Q: The target is a SiaC family regulatory phosphoprotein domain-containing protein from Alphaproteobacteria, and the binder is a 63-residue minibinder.

Target: MTNLNIVATSRTPKITFKTKAGTLLIEGESYPEDVTGFYDPVFAAVNDYLKSPDAKLDVDIKLIYFNSSSARALMELLDMMDAAGAEGARVSIRWYCDGDDDITREFAEDISADIEHISIDIFELTRDD

Starting design: NQIVTLYLKRGDIPTSFDFDVDLNKIEVFEIVFAHEKIKVVIKDKKMYVYRGDKETVYEIKEQ

Modelled complex:
């Protein structure tokens, strides 16, 4: 499997995972009715990708909104990436937060403080995109 | 090689998987989730997709 693509809906983000490029994009809004069912293929694909020694993954998170169950899923995904970082994977995360969204910024900052082996950089989301 | 794409819906969510395929070979891919395993066999310019007990066959057009 070279790419995983999930089309955005009104309740779920767009997911674009390109394994040849080593890039993962999560973009839009996230409040799925079944959060575990929605993120399952993302967890599986990322976990499989990060089993390779010296894997490199660049992650962009551009979420305008996400609910508490999605926040838990994101934490689990980032914990998986951090564990892979402990084994040699090179994961870099760019988290884009709306300038007015202090809650999301604090959440990203709290996760960044807790991770040990991968990097998270927090950026302001631009509006004309 | 060429890209072969499997399109499916998971509930109402359109999802696709791309495979980098040599059509002159038999290639086997597995997509493993916590709740489901999908097996994909590329053979004779056809894509055989196995989900549970169901087989679906697609023709592959060369690029």
């Amino acid at each position: 499997m070279t790419n995983l693509n999930i089309v955005a809906t009104s309740r779920t983000p767009k997911i674009t995972f390109k394994t040849k490029a080593g890039t993962l994009l999560i973009e839009g809004e996230s409040y799925p009715e079944d959060v575990t069912g929605f993120y399952d293929p993302v967890f599986a694909a990322v976990n499989d990708y990060l089993k390779s020694p010296d894997a490199k993954l660049d992650v962009d998170i551009k979420l305008i909104y996400f609910n508490s169950s999605s926040a838990r899923a994101l934490m689990e995904l980032l914990d998986m990436m951090d564990a892979a970082g402990a084994e040699g994977a090179r994961v870099s995360i760019r988290w884009y937060c709306d300038g007015d969204d202090d809650i999301t910024r604090e959440f990203a900052e709290d996760i960044s403080a807790d991770i040990e082996h991968i990097s998270i950089d927090i950026f302001e989301l631009t509006r004309d995109d | 090689n060429q890209i072969v794409t499997l399109y499916l819906k998971r509930g109402d969510i359109p999802t696709s998987f791309d495979f980098d395929v040599d059509l002159n070979k038999i290639e086997v891919f597995e997509i493993v989730f916590a709740h489901e395993k999908i097996k994909v066999v590329i053979k004779d310019k056809k894509m055989y997709v196995y989900r549970g007990d169901k087989e679906t066959v697609y023709e592959i057009k060369e690029q």

How does this design sit?

A: Its second strand pairs with the target's backbone from Thr2 to Val7, while its Arg10, Phe33 and Ala34 meet the target helix bearing Gly37, Asp40 and Pro41. All structures and effects here come from comparing computed models, not from measurements. Each design mutates the template, meaning the best binder so far.

Q: What about threonine 15 to serine with phenylalanine 19 to aspartate?

A: Thr15 grazes target Leu4, Asn5 and Ile6, and Phe19 rests on target Met1. The design is predicted to bind much more weakly, with no reliable placement. Losing nonpolar surface along the paired strand may be responsible.

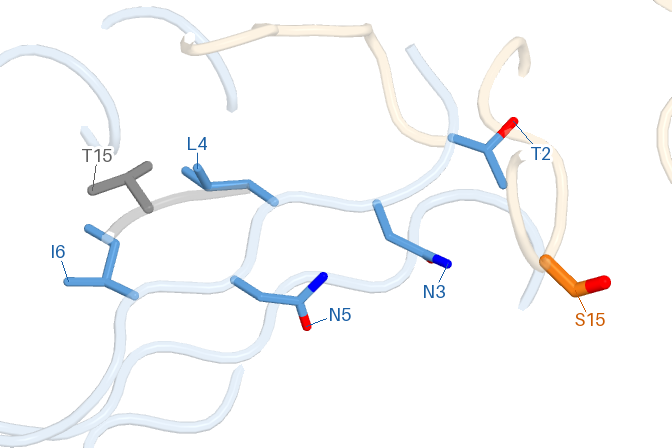
Threonine 15 to serine overlaid near target Leu4, Asn5 and Ile6, with the old side chain gray, the new one orange and target residues blue. Here and below, any dashes link polar atoms that lie close in one sampled model; some don't hold up in repeat predictions, and the text doesn't count them.

Q: And arginine 10 to lysine, phenylalanine 17 to glutamine, aspartate 18 to serine and valine 32 to isoleucine?

A: Arg10 meets target Gly37 and Pro41, Phe17 covers target Met1 and Leu4, Asp18 hydrogen-bonds to target Thr2 and Asn3, and Val32 brushes target Ala44. The predicted loss is large. No clear binding mode remains, and no single mutation can be blamed.

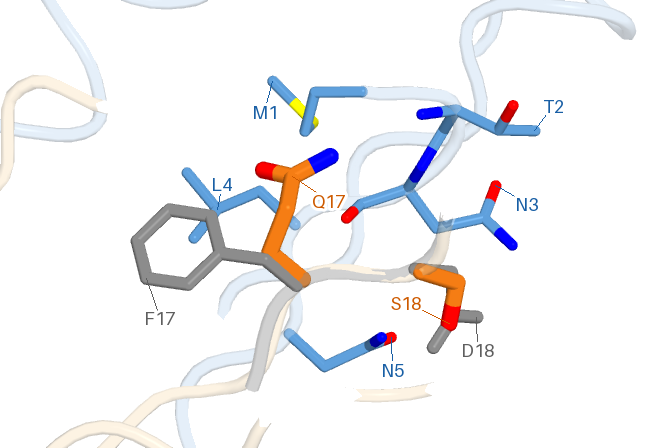
Phenylalanine 17 to glutamine and aspartate 18 to serine, overlaid beside target Met1 through Asn5.

Q: What of phenylalanine 17 to leucine, aspartate 20 to proline, phenylalanine 33 to leucine and histidine 35 to aspartate?

A: Phe17 lies on target Met1 and Leu4, Asp20 forms a salt bridge with target Lys20, Phe33 meets target Pro41, and His35 skims target Thr36 and Asp40. The set is expected to hurt badly, leaving the placement uncertain. Proline, which lacks a backbone amide hydrogen, may disturb the strand.

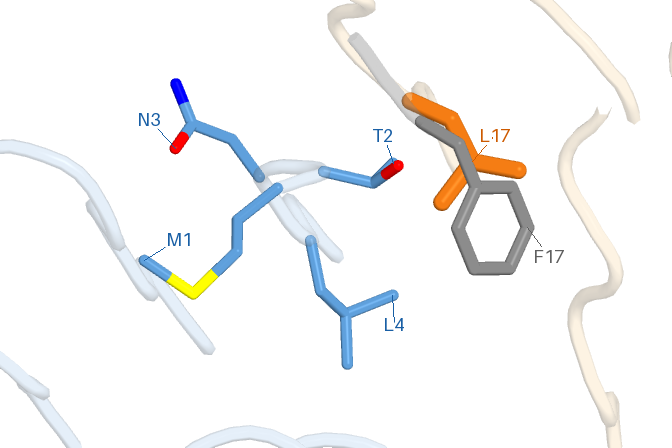
Phenylalanine 17 to leucine, near target Met1 and Leu4.

Q: How about serine 16 to aspartate, phenylalanine 17 to tryptophan and alanine 34 to leucine?

A: Ser16 hydrogen-bonds to target Asn5, Phe17 covers target Met1 and Leu4, and Ala34's backbone bonds to target Asp40. This design is predicted to bind more weakly. It has no dependable structure to show why.

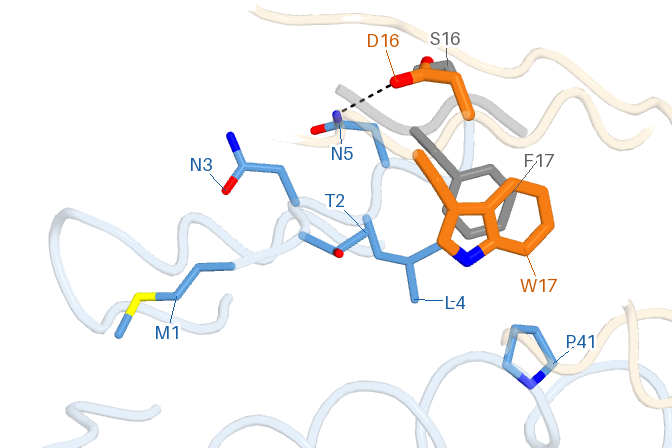
Phenylalanine 17 to tryptophan and serine 16 to aspartate, near target Met1 through Asn5.

Q: And isoleucine 13 to threonine with phenylalanine 17 to tryptophan?

A: Ile13 sits against target Phe38, and Phe17 against target Met1 and Leu4. The pair is a predicted gain and becomes the template. Thr13 touches target Thr9 and Phe38, Trp17 covers target Thr2 and Leu4, and Thr15 settles onto target Ile6, though Arg10 loses its original helix contacts. The broader ring may seat the strand better, but neither mutation is tested alone.

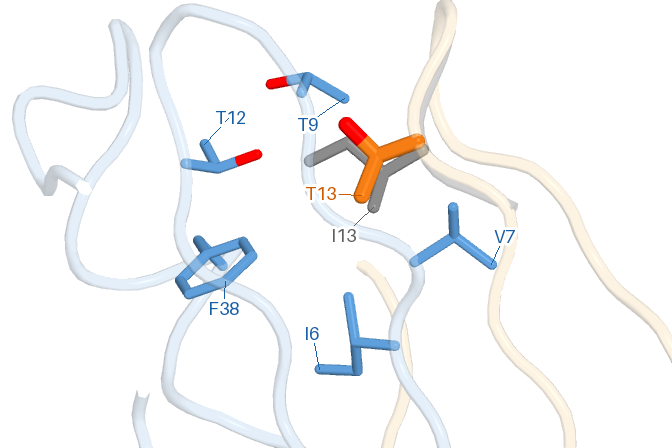
Isoleucine 13 to threonine, near target Thr9 and Phe38.

Q: What comes of glutamate 30 to threonine, alanine 34 to serine and histidine 35 to glutamine?

A: Glu30 and Ala34 graze target Asp48 and Gly37 respectively, while His35 hydrogen-bonds to target Asp34 and lies against Thr36 and Gly37. Predicted binding is essentially unchanged, so the template stays. Gln35 keeps target Thr36 and bonds through its backbone to target Asp40, perhaps an even trade.

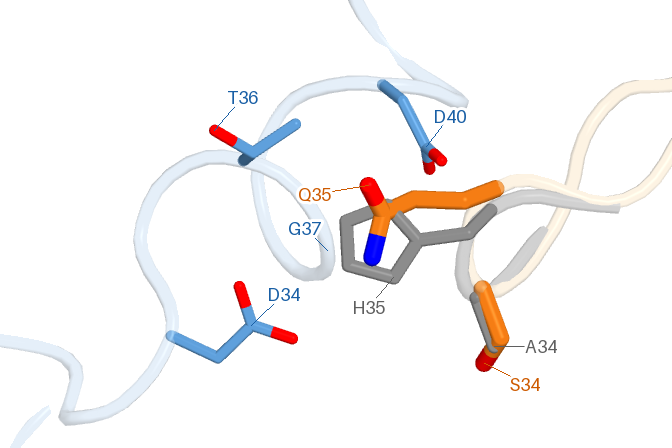
Histidine 35 to glutamine and alanine 34 to serine, near target Asp34, Thr36 and Asp40.

Q: What about threonine 13 to tyrosine, tryptophan 17 to methionine and valine 32 to arginine?

A: Thr13 contacts target Thr9 and Phe38, Trp17 target Thr2 and Leu4, and Val32 target Asp40 and Ala44. These mutations are predicted to destabilize the complex. Tyr13 trades target Thr9 for Thr12, Met17 trades target Thr2 for Met1, and Arg32 keeps the same partners. Losing the broad tryptophan ring may contribute.

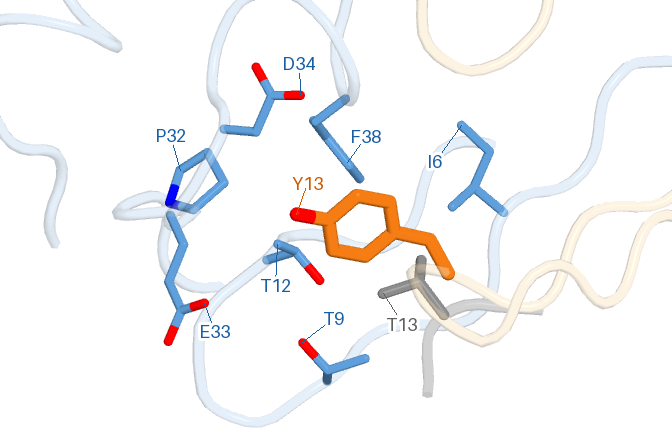
Threonine 13 to tyrosine, near target Thr12 and Phe38.

Q: And aspartate 18 to glutamate alone?

A: Asp18 holds target Asn3 through backbone pairing, another hydrogen bond and packing. The design is predicted to bind more tightly and becomes the template. Glu18 makes the same contacts, so they don't explain the gain; its extra reach may position the charge better.

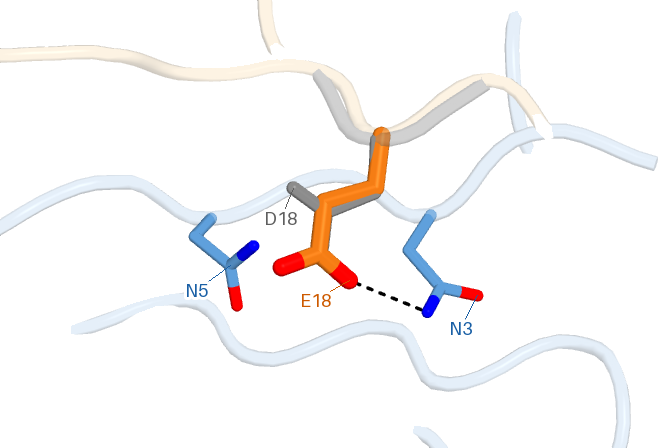
Aspartate 18 to glutamate, near target Asn3 and Asn5.

Q: How do arginine 10 to valine, phenylalanine 29 to methionine and alanine 34 to glutamate fare?

A: In this template Arg10 forms a salt bridge with target Asp34, Phe29 brushes target Thr2, and Ala34's backbone bonds to target Asp40. There is a large predicted loss. Val10 and Met29 find no lasting partner, and binder positions 34 and 35 lose their bonds to target Asp40, which may repel the new glutamate.

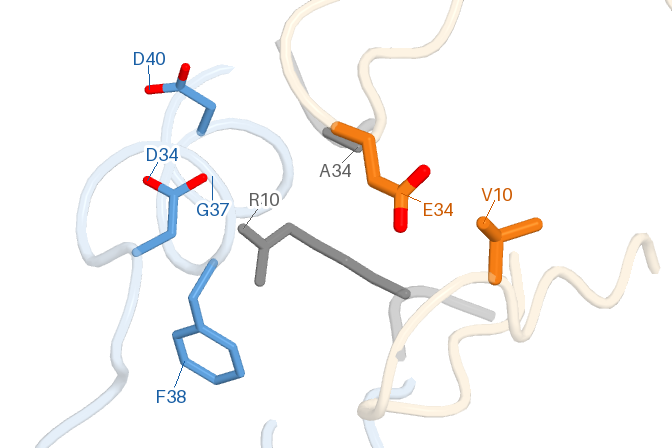
Arginine 10 to valine and alanine 34 to glutamate, near target Asp34, Gly37 and Asp40.

Q: And arginine 10 to lysine, serine 16 to glutamine, glutamate 18 to tyrosine and aspartate 20 to glutamate?

A: Arg10 and Asp20 form salt bridges with target Asp34 and Lys20, while Ser16 and Glu18 pair with target Asn5 and Asn3. Binding is predicted to be far weaker, with no settled arrangement. Removing the acid at position 18 is one possible cause.

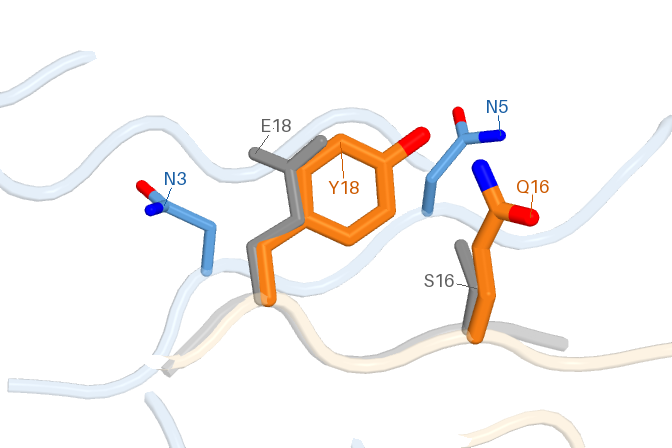
Glutamate 18 to tyrosine and serine 16 to glutamine, near target Asn3 and Asn5.

Q: What about arginine 10 to alanine, threonine 13 to isoleucine, glutamate 36 to glutamine and lysine 37 to threonine?

A: Arg10 meets target Asp34 and Gly37, Thr13 meets target Thr9 and Phe38, Glu36 skims target Asp40, and Lys37 has no regular partner. The combination is expected to help and becomes the template. Ile13 lies against target Thr12 and Phe38, while the other three make no lasting contact, so Arg10's salt bridge appears dispensable. Better nonpolar packing or less negative charge near target Asp40 could explain the gain.

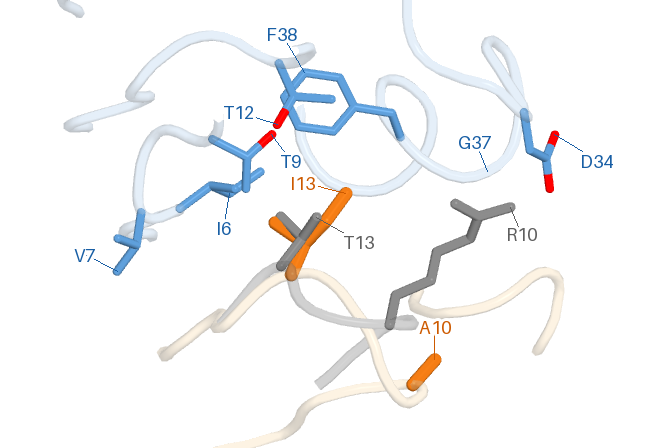
Threonine 13 to isoleucine and arginine 10 to alanine, near target Thr12, Asp34 and Phe38.

Q: And isoleucine 13 to valine with phenylalanine 29 to glutamine?

A: Ile13 spans target Thr12 and Phe38, and Phe29 grazes target Thr2. The result is a predicted loss. Gln29 stays marginal, while Val13 reaches only target Phe38, suggesting that valine is too short.

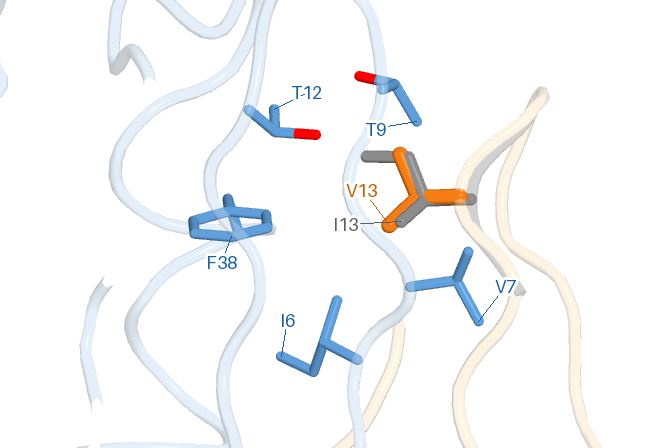
Isoleucine 13 to valine, near target Thr12 and Phe38.

Q: What of isoleucine 13 to arginine, threonine 15 to aspartate, serine 16 to methionine and aspartate 20 to asparagine?

A: Ile13 contacts target Thr12 and Phe38, and the others meet target Ile6, Asn5 and Lys20 respectively. The set is predicted to destabilize the complex severely, and no trustworthy placement emerges. Charges beside the target's nonpolar Phe38 and Ile6 are plausibly costly.

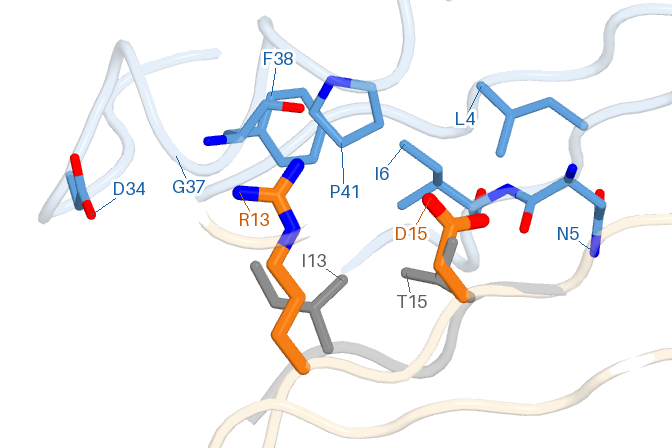
Isoleucine 13 to arginine and threonine 15 to aspartate, overlaid near target Ile6 and Phe38.

Q: How about proline 14 to histidine, phenylalanine 19 to isoleucine and phenylalanine 29 to valine?

A: Pro14 pairs with target Val7, while Phe19 rests on target Thr2 and Phe29 just brushes it. This design is predicted to bind more tightly and becomes the template. His14 keeps proline's contacts, and Ile19 and Val29 touch the target only lightly. Asp20 now pairs with the backbone of target Met1, and Val32 gains target Pro41. The mutations together may let the strands pair over a longer stretch.

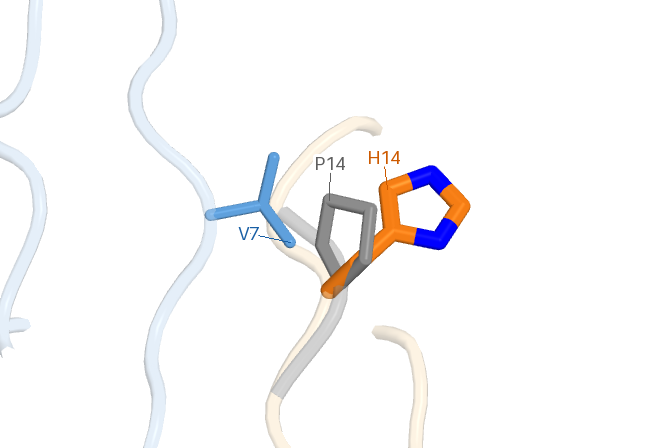
Proline 14 to histidine, beside target Val7.

Q: What does glutamate 18 to glycine do?

A: Glu18 lies against target Asn3 and hydrogen-bonds to it. The mutation is expected to hurt greatly, and the binder's position becomes unclear. Glycine removes the side chain and probably loosens the strand.

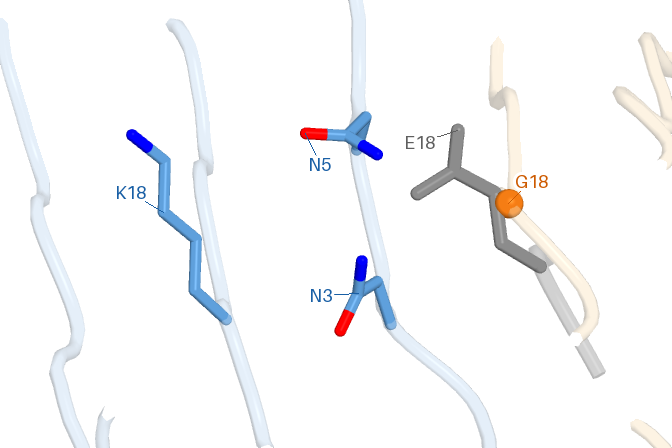
Glutamate 18 to glycine, near target Asn3, Asn5 and Lys18.

Q: And glutamate 18 to methionine?

A: This replaces the same partner of target Asn3. It is another large predicted loss, without a definite binding mode. Methionine has similar length but no carboxylate, so length alone seems insufficient.

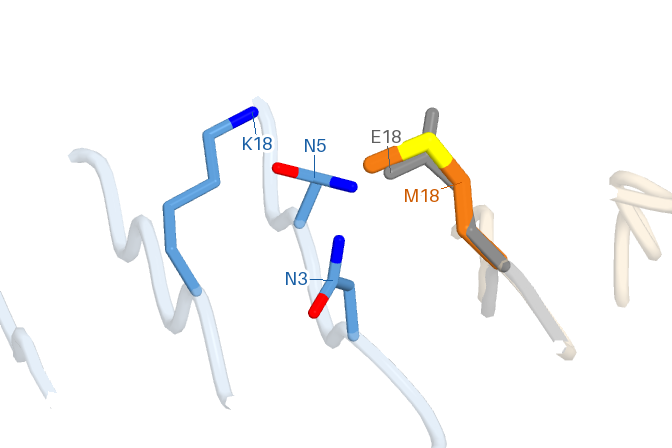
Glutamate 18 to methionine, overlaid near target Asn3, Asn5 and Lys18.

Q: What about histidine 14 to methionine, serine 16 to glutamine, aspartate 20 to isoleucine and histidine 35 to asparagine?

A: The first three pair with the target's backbone at Val7, Asn5 and Met1, and His35 hydrogen-bonds to target Asp34. The design is predicted to bind far more weakly and cannot be placed reliably. With strand and loop both changed, the cause is unresolved.

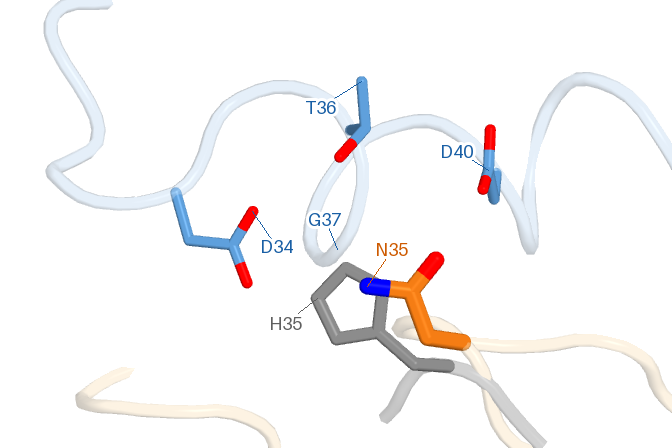
Histidine 35 to asparagine, overlaid near target Asp34, Thr36 and Gly37.

Q: And glutamate 18 to asparagine with valine 32 to isoleucine?

A: Glu18 holds target Asn3, and Val32 fits against target Asp40, Pro41 and Ala44. The pair is predicted to destabilize the complex strongly, leaving no clear arrangement. Lost charge, crowding at the helix or both could be responsible.

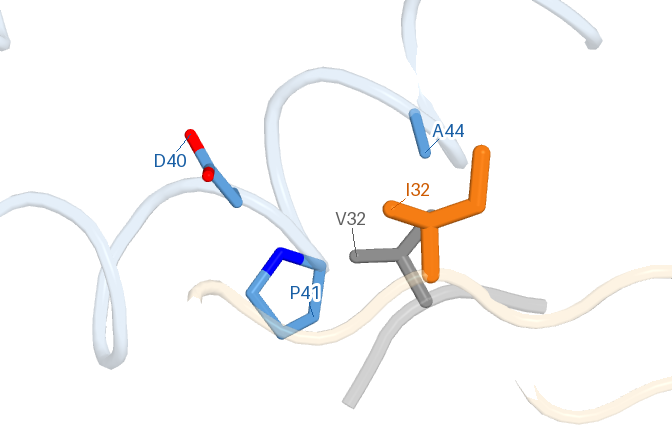
Valine 32 to isoleucine, overlaid near target Asp40, Pro41 and Ala44.

Q: Which design is best overall?

A: The template carrying Ala10, His14, Trp17, Glu18, Ile19, Val29, Gln36 and Thr37, with Ile13 restored, is predicted to bind far more tightly than the start, and its interface is modelled with confidence.

Its sequence: NQIVTLYLKAGDIHTSWEIDVDLNKIEVVEIVFAHQTIKVVIKDKKMYVYRGDKETVYEIKEQ

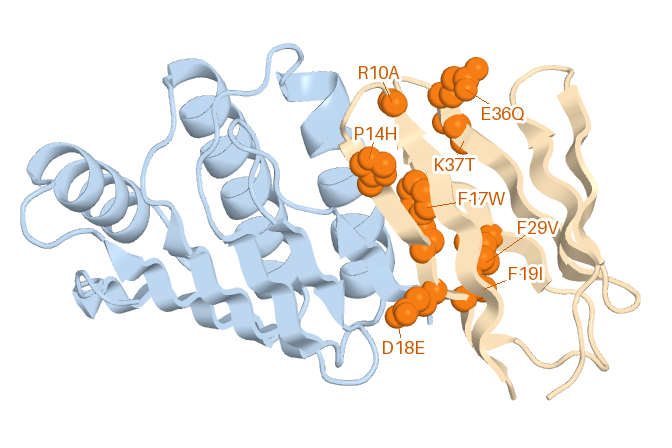
The whole final complex, with the target pale blue, the binder pale orange and side chains that differ from the start as orange spheres.

Q: What does this target want from a binder?

A: The predictions favor a strand whose positions 14, 16, 18 and 20 pair with the target's backbone at Val7, Asn5, Asn3 and Met1. The clearest side-chain preference is an acid at 18, ideally glutamate, beside target Asn3. Less certainly, because these positions change only in groups, they favor isoleucine at 13 against target Thr12 and Phe38, threonine at 15 on target Ile6, and tryptophan at 17 over target Thr2 and Leu4. A compact Val32 meets the target helix, and His35 hydrogen-bonds to target Asp34.

They argue against uncharged residues at binder position 18. Combined mutations also suggest avoiding charges at 13 and 15, larger replacements for Ser16, changes to Asp20, and acids in the binder loop facing target Asp40.